# Tuning a minibinder against an IS110-like transposase domain

The target was the transposase IS110-like N-terminal domain-containing protein from Ktedonobacterales.

Target sequence: MLLSESVYLGIDIGKNKHVAGFLSKTLLERHGRFEACATLLFENSREGFRRLVERLREMAPLEHYFILLERTGHYHRPLMQYLQDLDLPV

Starting binder sequence: NPVPKRIRILVLDGLLPGLTIIVLARGMAAIEAGRSPKDVARIVIAYLKREAGDPDAYTAGDLRTTTRLLERLKEIFQSDEKVVEIDVRELNQ

Co-folded model of the target and the binder:
Amino acid sequence: MLLSESVYLGIDIGKNKHVAGFLSKTLLERHGRFEACATLLFENSREGFRRLVERLREMAPLEHYFILLERTGHYHRPLMQYLQDLDLPV
Amino acid sequence: NPVPKRIRILVLDGLLPGLTIIVLARGMAAIEAGRSPKDVARIVIAYLKREAGDPDAYTAGDLRTTTRLLERLKEIFQSDEKVVEIDVRELNQ
């Protein structure tokens, strides 16, 4: 079932791989612990980004996501570009 | 007719030691659930002290900076901005 609320996606940026953590109001209430969340490891590559977005769409519409990432040199830029390209008008 | 919403991306620099982006995202979910940025910052700092094993690892200034960061994040997520970059070190200047 798709969530109807905002989903906060925190992405820990790495050189070759990234880790995404998911949380929403509903998931926070279900887990009961501040530090608990669902996570996803994905590669810093086009295929890895495709897998991330596939997983995001399964949980909620993309427009419900607020994505936070930490700048780590330049390793975040391929992911940033991929996500921005998804948001372009058709 | 509403404009389609955009993926919202926030790029952060200068986070406190141990304050991971995933912990911060959890804090934002708590704010959406109705907690104030200040209360969430207290919870975050308490968590960080516990993870460090040192109740003196973070200062009152760190609490204020974390509070200001969460307030800023709330403002950004309520705005139309698509991509925002923040240097956390500059929030209390």

Structures and outcomes alike came from computer predictions of the interface, with nothing measured in a laboratory.

## 1. L15V and A30V

The first candidate combined L15V with A30V, and predicted binding was far weaker. In the starting design, our incumbent, binder loop residue L15 rested against target E70, while A30 in helix 1 grazed target L28. The mutant could not be placed reliably, so its contacts offered no explanation and neither mutation could be singled out.

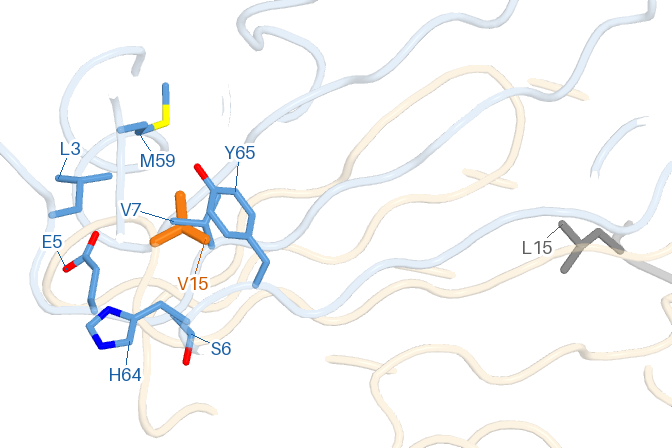
L15V laid onto the earlier pose, with the old side chain gray, the new one orange, and target residues including E5, H64 and Y65 blue. Each close-up shows one of several predicted models, with close polar atoms joined by dashes; the text counts only contacts that most of the models share.

## 2. F77M

With F77M, predicted affinity increased. In binder helix 3, methionine lay against target Y8 and F66, just as phenylalanine had. The gains came elsewhere: binder L12 reached target L68, and binder M28 reached target F66 and L68. Perhaps the swap let these other side chains settle onto the hydrophobic surface. This candidate became the incumbent.

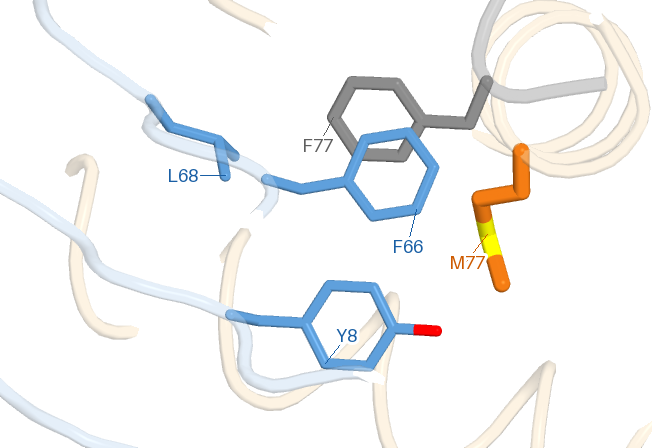
F77M with target Y8, F66 and L68.

## 3. R8Q

R8Q was disfavored by the calculation. Like arginine, glutamine in binder strand 1 touched target F66 and made backbone hydrogen bonds to target Y65 and I67, so the local contacts did not explain the result. Farther away, binder L10 traded target L68 for F66, binder M28 left target L68, and binder E32 lost its hydrogen bond to the backbone of target S6.

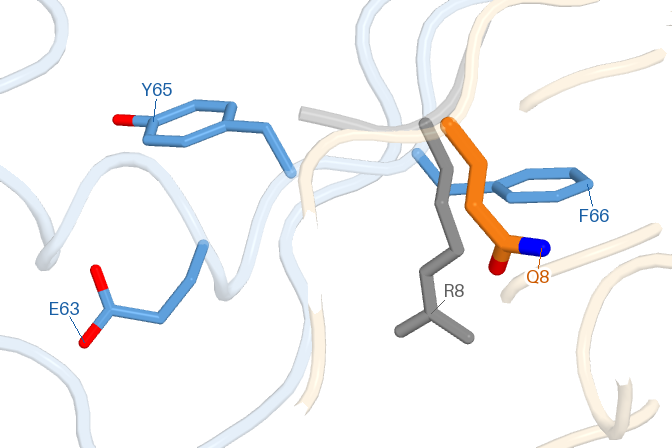
R8Q with target E63, Y65 and F66.

## 4. I7R and R8Q

Pairing I7R with R8Q decreased predicted affinity. Binder loop residue I7 had leaned on target L62 and I67. Arginine gave up L62 but added a salt bridge to target D87 and a backbone hydrogen bond to target E63, while binder Q8 preserved the strand pairing. Since R8Q was already disfavored alone, the effect of I7R remained unclear.

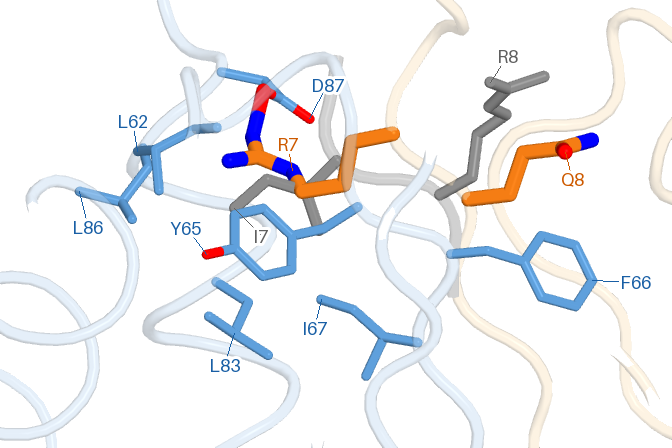
I7R and R8Q with target residues including L62, F66, I67 and D87.

## 5. R8Q and I21P

Next, R8Q came with I21P, and predicted binding was stronger. Binder Q8 again preserved the strand contacts. At the start of binder helix 1, proline retained isoleucine's contacts with target G10, L68, L69 and E70 and added target I11, while neighboring binder I22 reached target D12 and V19.

Comparison with R8Q alone pointed to proline as the source of the gain. Proline is often comfortable in a helix's first turn, and its compact ring may have fitted snugly against the target's strands. Both mutations joined F77M in the incumbent.

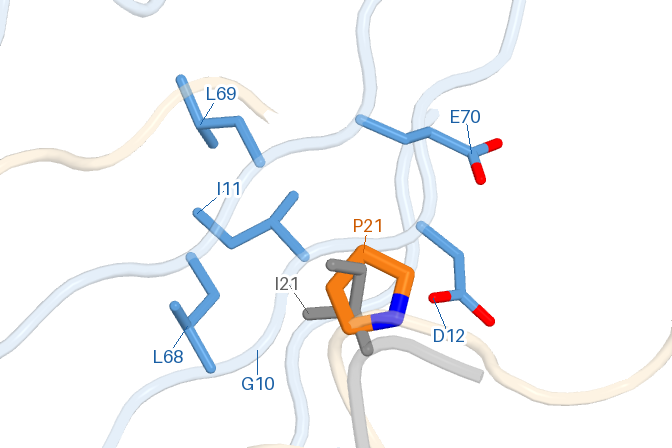
I21P with target G10, I11, D12, L68, L69 and E70.

## 6. E32Q

E32Q left predicted affinity about the same. In binder helix 1, glutamate had hydrogen-bonded to target Y8, whereas glutamine bonded to the backbone of target S6 and K25. Both lay against target Y8 and K25. The negative charge therefore seemed dispensable, and the incumbent stayed.

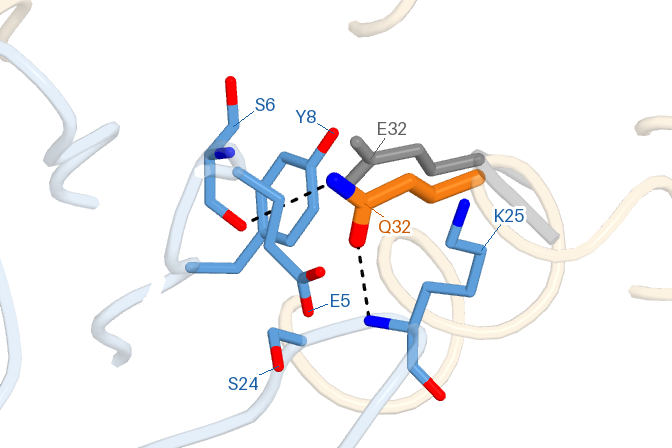
E32Q with target residues including S6, Y8 and K25.

## 7. A33S

The calculation was essentially indifferent to A33S. Alanine in binder helix 1 had sat against target K25, and serine only brushed target K25 and L28. Either small side chain apparently suited this spot beside a target loop, and alanine was retained.

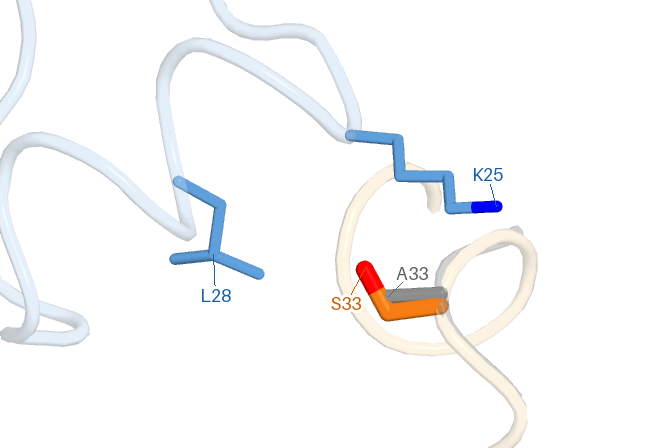
A33S with target K25 and L28.

## 8. L12S and M28Y

Predicted binding was weaker with L12S and M28Y. In binder strand 1, L12 had covered target L68 and made backbone hydrogen bonds to target L69 and R71; serine kept only a faint contact with R71. In helix 1, binder Y28 retained methionine's contact with target Y8 but lost target F66. A loosened strand was a plausible cause, although the two mutations were not separated.

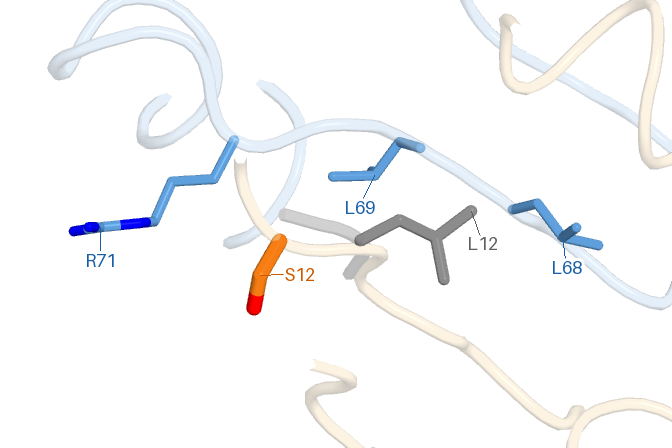
L12S with target L68, L69 and R71.

## 9. R6H and R35I

R6H and R35I together made no appreciable difference to predicted affinity. Both sat in binder loops. Histidine gave up arginine's salt bridge to target D87 and merely skimmed the surface, while position 35 had no lasting target contact in either form. That salt bridge seemed to contribute little, and neither mutation was kept.

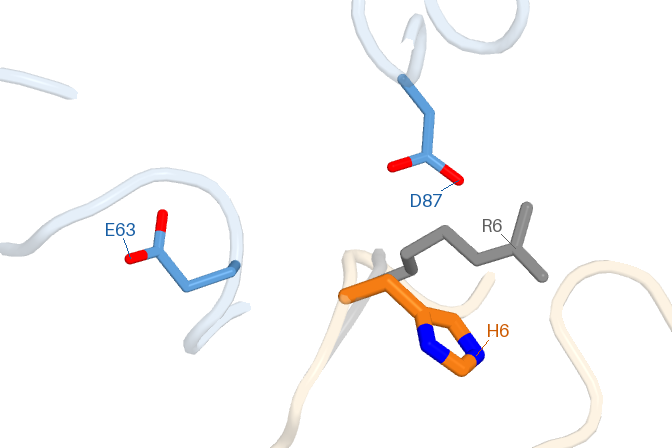
R6H with target E63 and D87.

## 10. L24V and A25Y

The candidate carrying L24V and A25Y was strongly disfavored by the calculation. In binder helix 1, valine met target L68 more fully than leucine had. Binder A25 had touched only target Y8, but tyrosine also spread across target L9, G10, F66, I67 and L68, hydrogen-bonding to the backbone of F66.

Why might more contact hurt? Binder L10 and M28 both lost target F66, suggesting that the large ring displaced existing packing, though a cost from L24V could not be excluded.

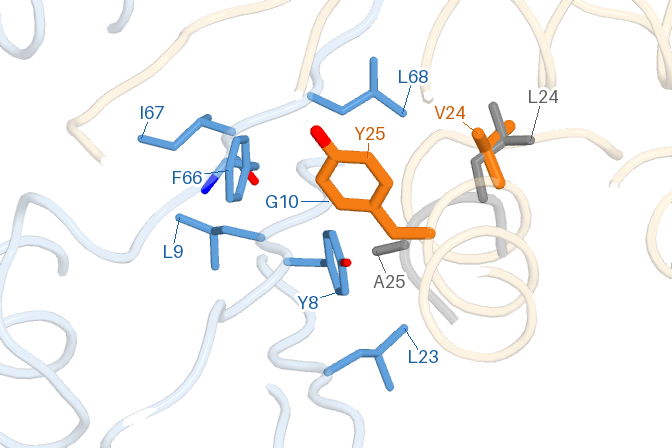
A25Y and L24V with target residues including Y8, G10, F66 and L68.

## 11. M77W

After M77W, predicted binding was roughly unchanged. Tryptophan in binder helix 3 maintained the contacts with target Y8 and F66 and added hydrogen bonds to target S6 and Y8. The site evidently had room for a large side chain, but the new bonds brought no net benefit, so the incumbent kept methionine.

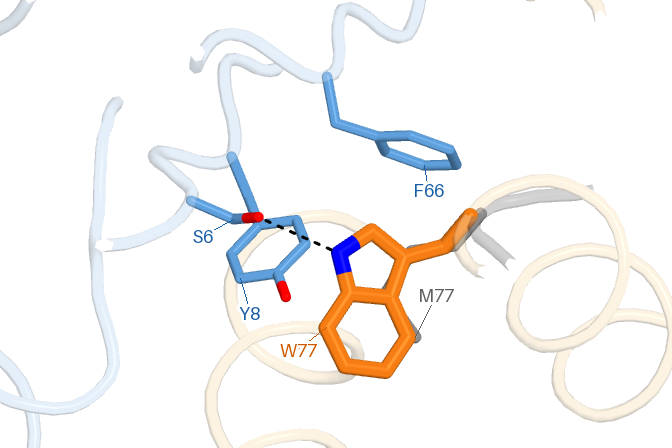
M77W with target S6, Y8 and F66.

## 12. V11N and A25E

V11N with A25E decreased predicted affinity. In binder strand 1, V11 had nestled against target R71 and M80, whereas asparagine found no consistent partner. Glutamate at binder position 25 extended beyond target Y8 to L9, G10, G21 and F22, and the whole binder shifted. Either the lost hydrophobic contact or a charge pushed into a tight site could have been responsible.

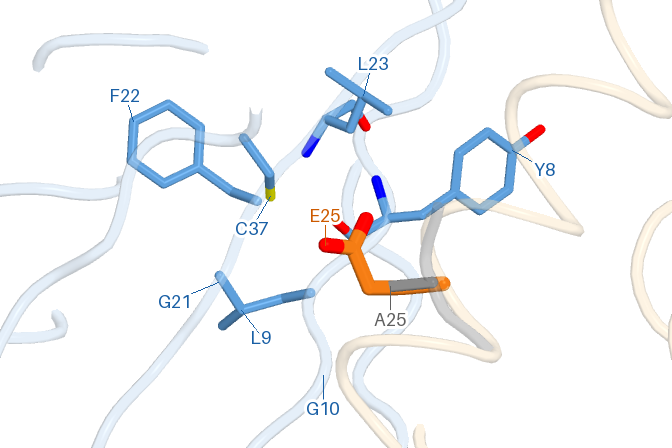
A25E with target residues including Y8, G10, G21 and F22.

## 13. D13L

With D13L alone, predicted affinity decreased sharply. Aspartate in binder strand 1 had lain against target R71 and formed a salt bridge with it. Leucine could offer no such charge pairing, which was a likely reason, but the prediction gave no dependable arrangement in which to inspect the new contacts.

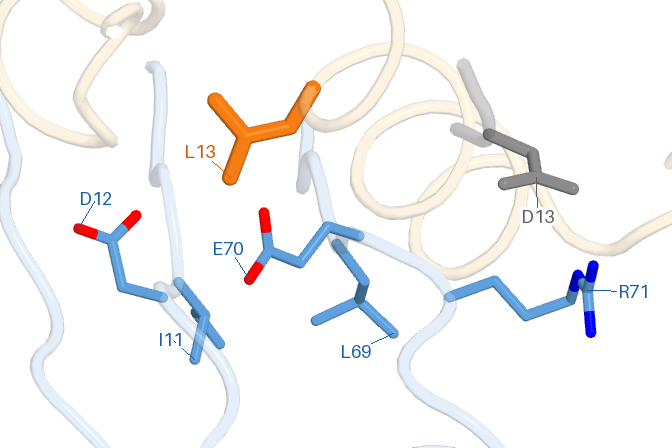
D13L laid onto the earlier pose, with target residues including L69, E70 and R71.

## 14. T20K and A25Y

Combining T20K with A25Y made predicted binding much weaker. Binder loop residue T20 had scarcely reached target D12, and lysine formed a salt bridge with target E70. Binder Y25 stretched past target Y8 to L9, G10, G21, F22 and L23, while binder L12, P21 and I22 each lost some packing. Crowding at position 25 was again a reasonable suspect, although again the tyrosine had company.

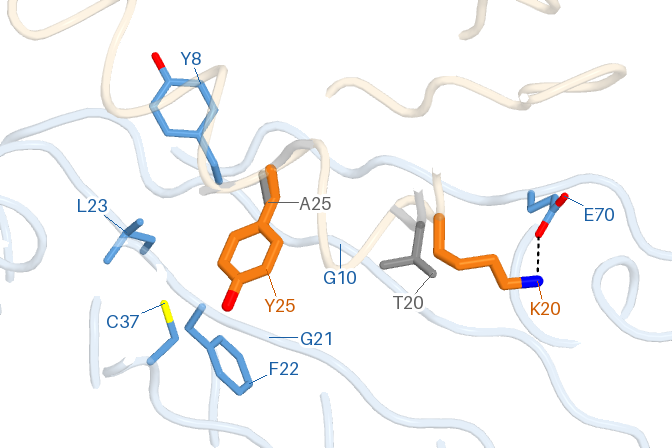
A25Y and T20K with target residues including Y8, G21, L23 and E70.

## 15. L12F and L73W

L12F and L73W were heavily disfavored by the calculation. Phenylalanine in binder strand 1 preserved leucine's backbone bonds and its contact with target L68. Tryptophan in helix 3 also kept target L68 and added target Y8. However, binder L10 and M28 lost target F66, and binder D13 no longer packed against target R71. Two larger rings around the same target leucine may have been too much to accommodate.

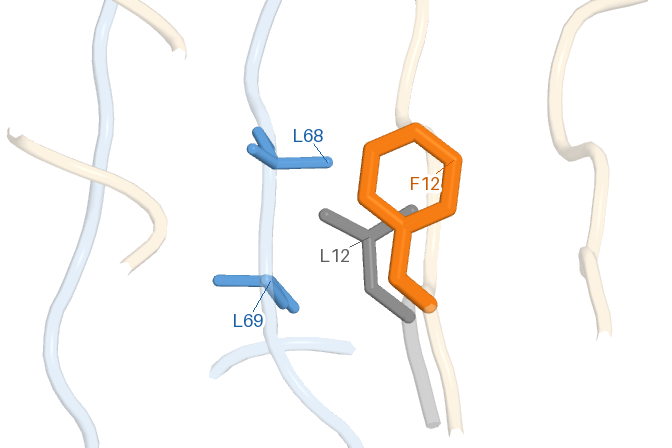
L12F with target L68 and L69.

## 16. E32D and M77R

E32D together with M77R was favored by the calculation. Aspartate in binder helix 1 retained the hydrogen bond to target Y8 and the contacts with Y8 and K25. Arginine in helix 3 still lay along target Y8 and F66 and added a hydrogen bond to target S6. Elsewhere, binder R26 gained hydrogen bonds to the backbone of target F34 and A36.

Arginine's long stem and polar tip may have suited this meeting of aromatic rings and loop, but neither mutation could be credited alone. Both entered the incumbent.

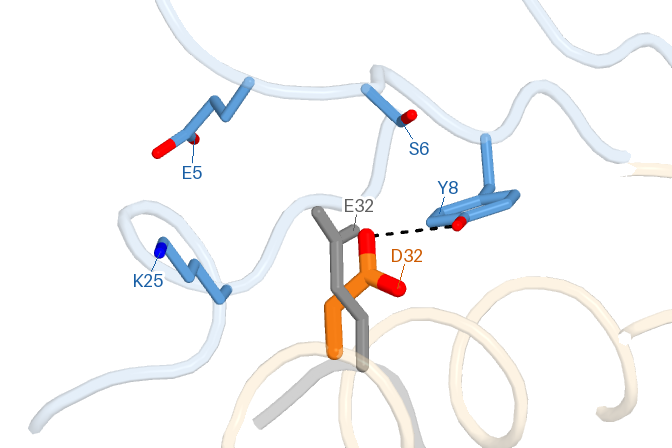
E32D with target E5, S6, Y8 and K25.

## 17. R6L and I22G

For R6L with I22G, predicted binding was far weaker. Binder loop residue R6 had only grazed target E63 and Y65, whereas I22 in helix 1 had covered target G10, D12 and G21. No trustworthy placement emerged for the mutant. Glycine, which removes the side chain and tends to destabilize helices, was the likelier culprit, though it was not tested alone.

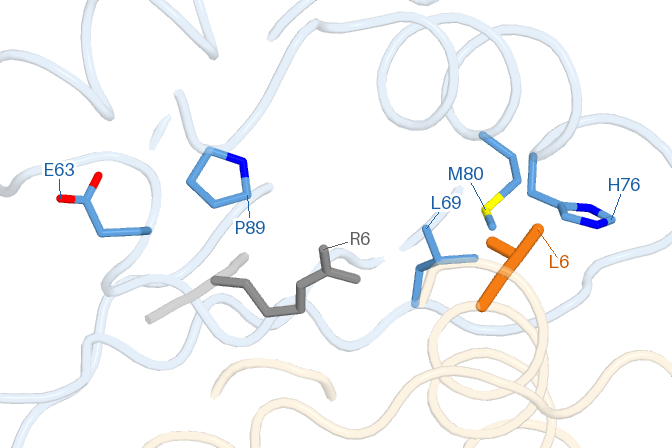
R6L laid onto the earlier pose, with target residues including E63, H76 and M80.

## What the predictions favored

The best design was candidate 16, carrying R8Q, I21P, E32D and F77R relative to the start, with far stronger predicted binding and a confidently modelled interface.

Final binder sequence: NPVPKRIQILVLDGLLPGLTPIVLARGMAAIDAGRSPKDVARIVIAYLKREAGDPDAYTAGDLRTTTRLLERLKEIRQSDEKVVEIDVRELNQ

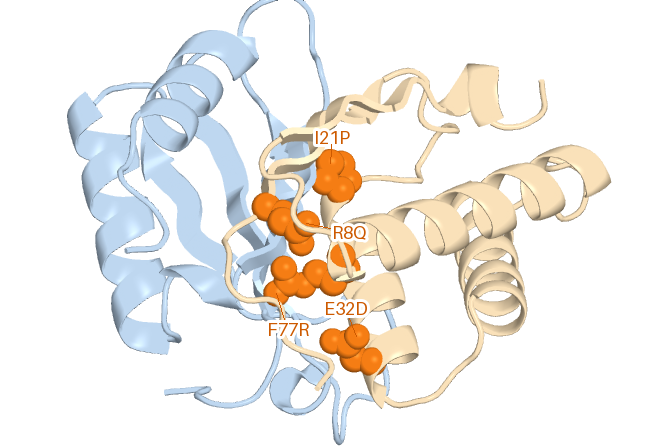
The whole final complex, with the target pale blue, the binder pale orange, and side chains that differ from the start as orange spheres.

So what did this target want? The predictions favored a binder strand whose positions 8, 10 and 12 paired through their backbone with target Y65, I67, L69 and R71. Hydrophobic side chains at binder positions 9 to 12 covered target F66, L68, L69, M80 and L83, and an aspartate at 13 met target R71.

In binder helix 1, they favored proline at 21 and, judging from paired mutations, a hydrophobic side chain at 22 and a small one at 25. Binder R26 hydrogen-bonded to the loop around target F34, against which binder I43, V44 and Y47 rested. Near target Y8, binder position 32 accepted acidic or amide side chains. At 77, methionine outranked phenylalanine, tryptophan matched methionine, and arginine paired with D32 did best.

The predictions argued against leucine at binder position 13 and against R8Q alone. With less certainty, because the mutations came in pairs, they also disfavored enlarging A25, stripping I22, making V11 or L12 polar, putting larger rings at 12 and 73, and combining L15V with A30V. Added contacts were no guarantee of stronger predicted binding, especially when existing packing was lost along the way.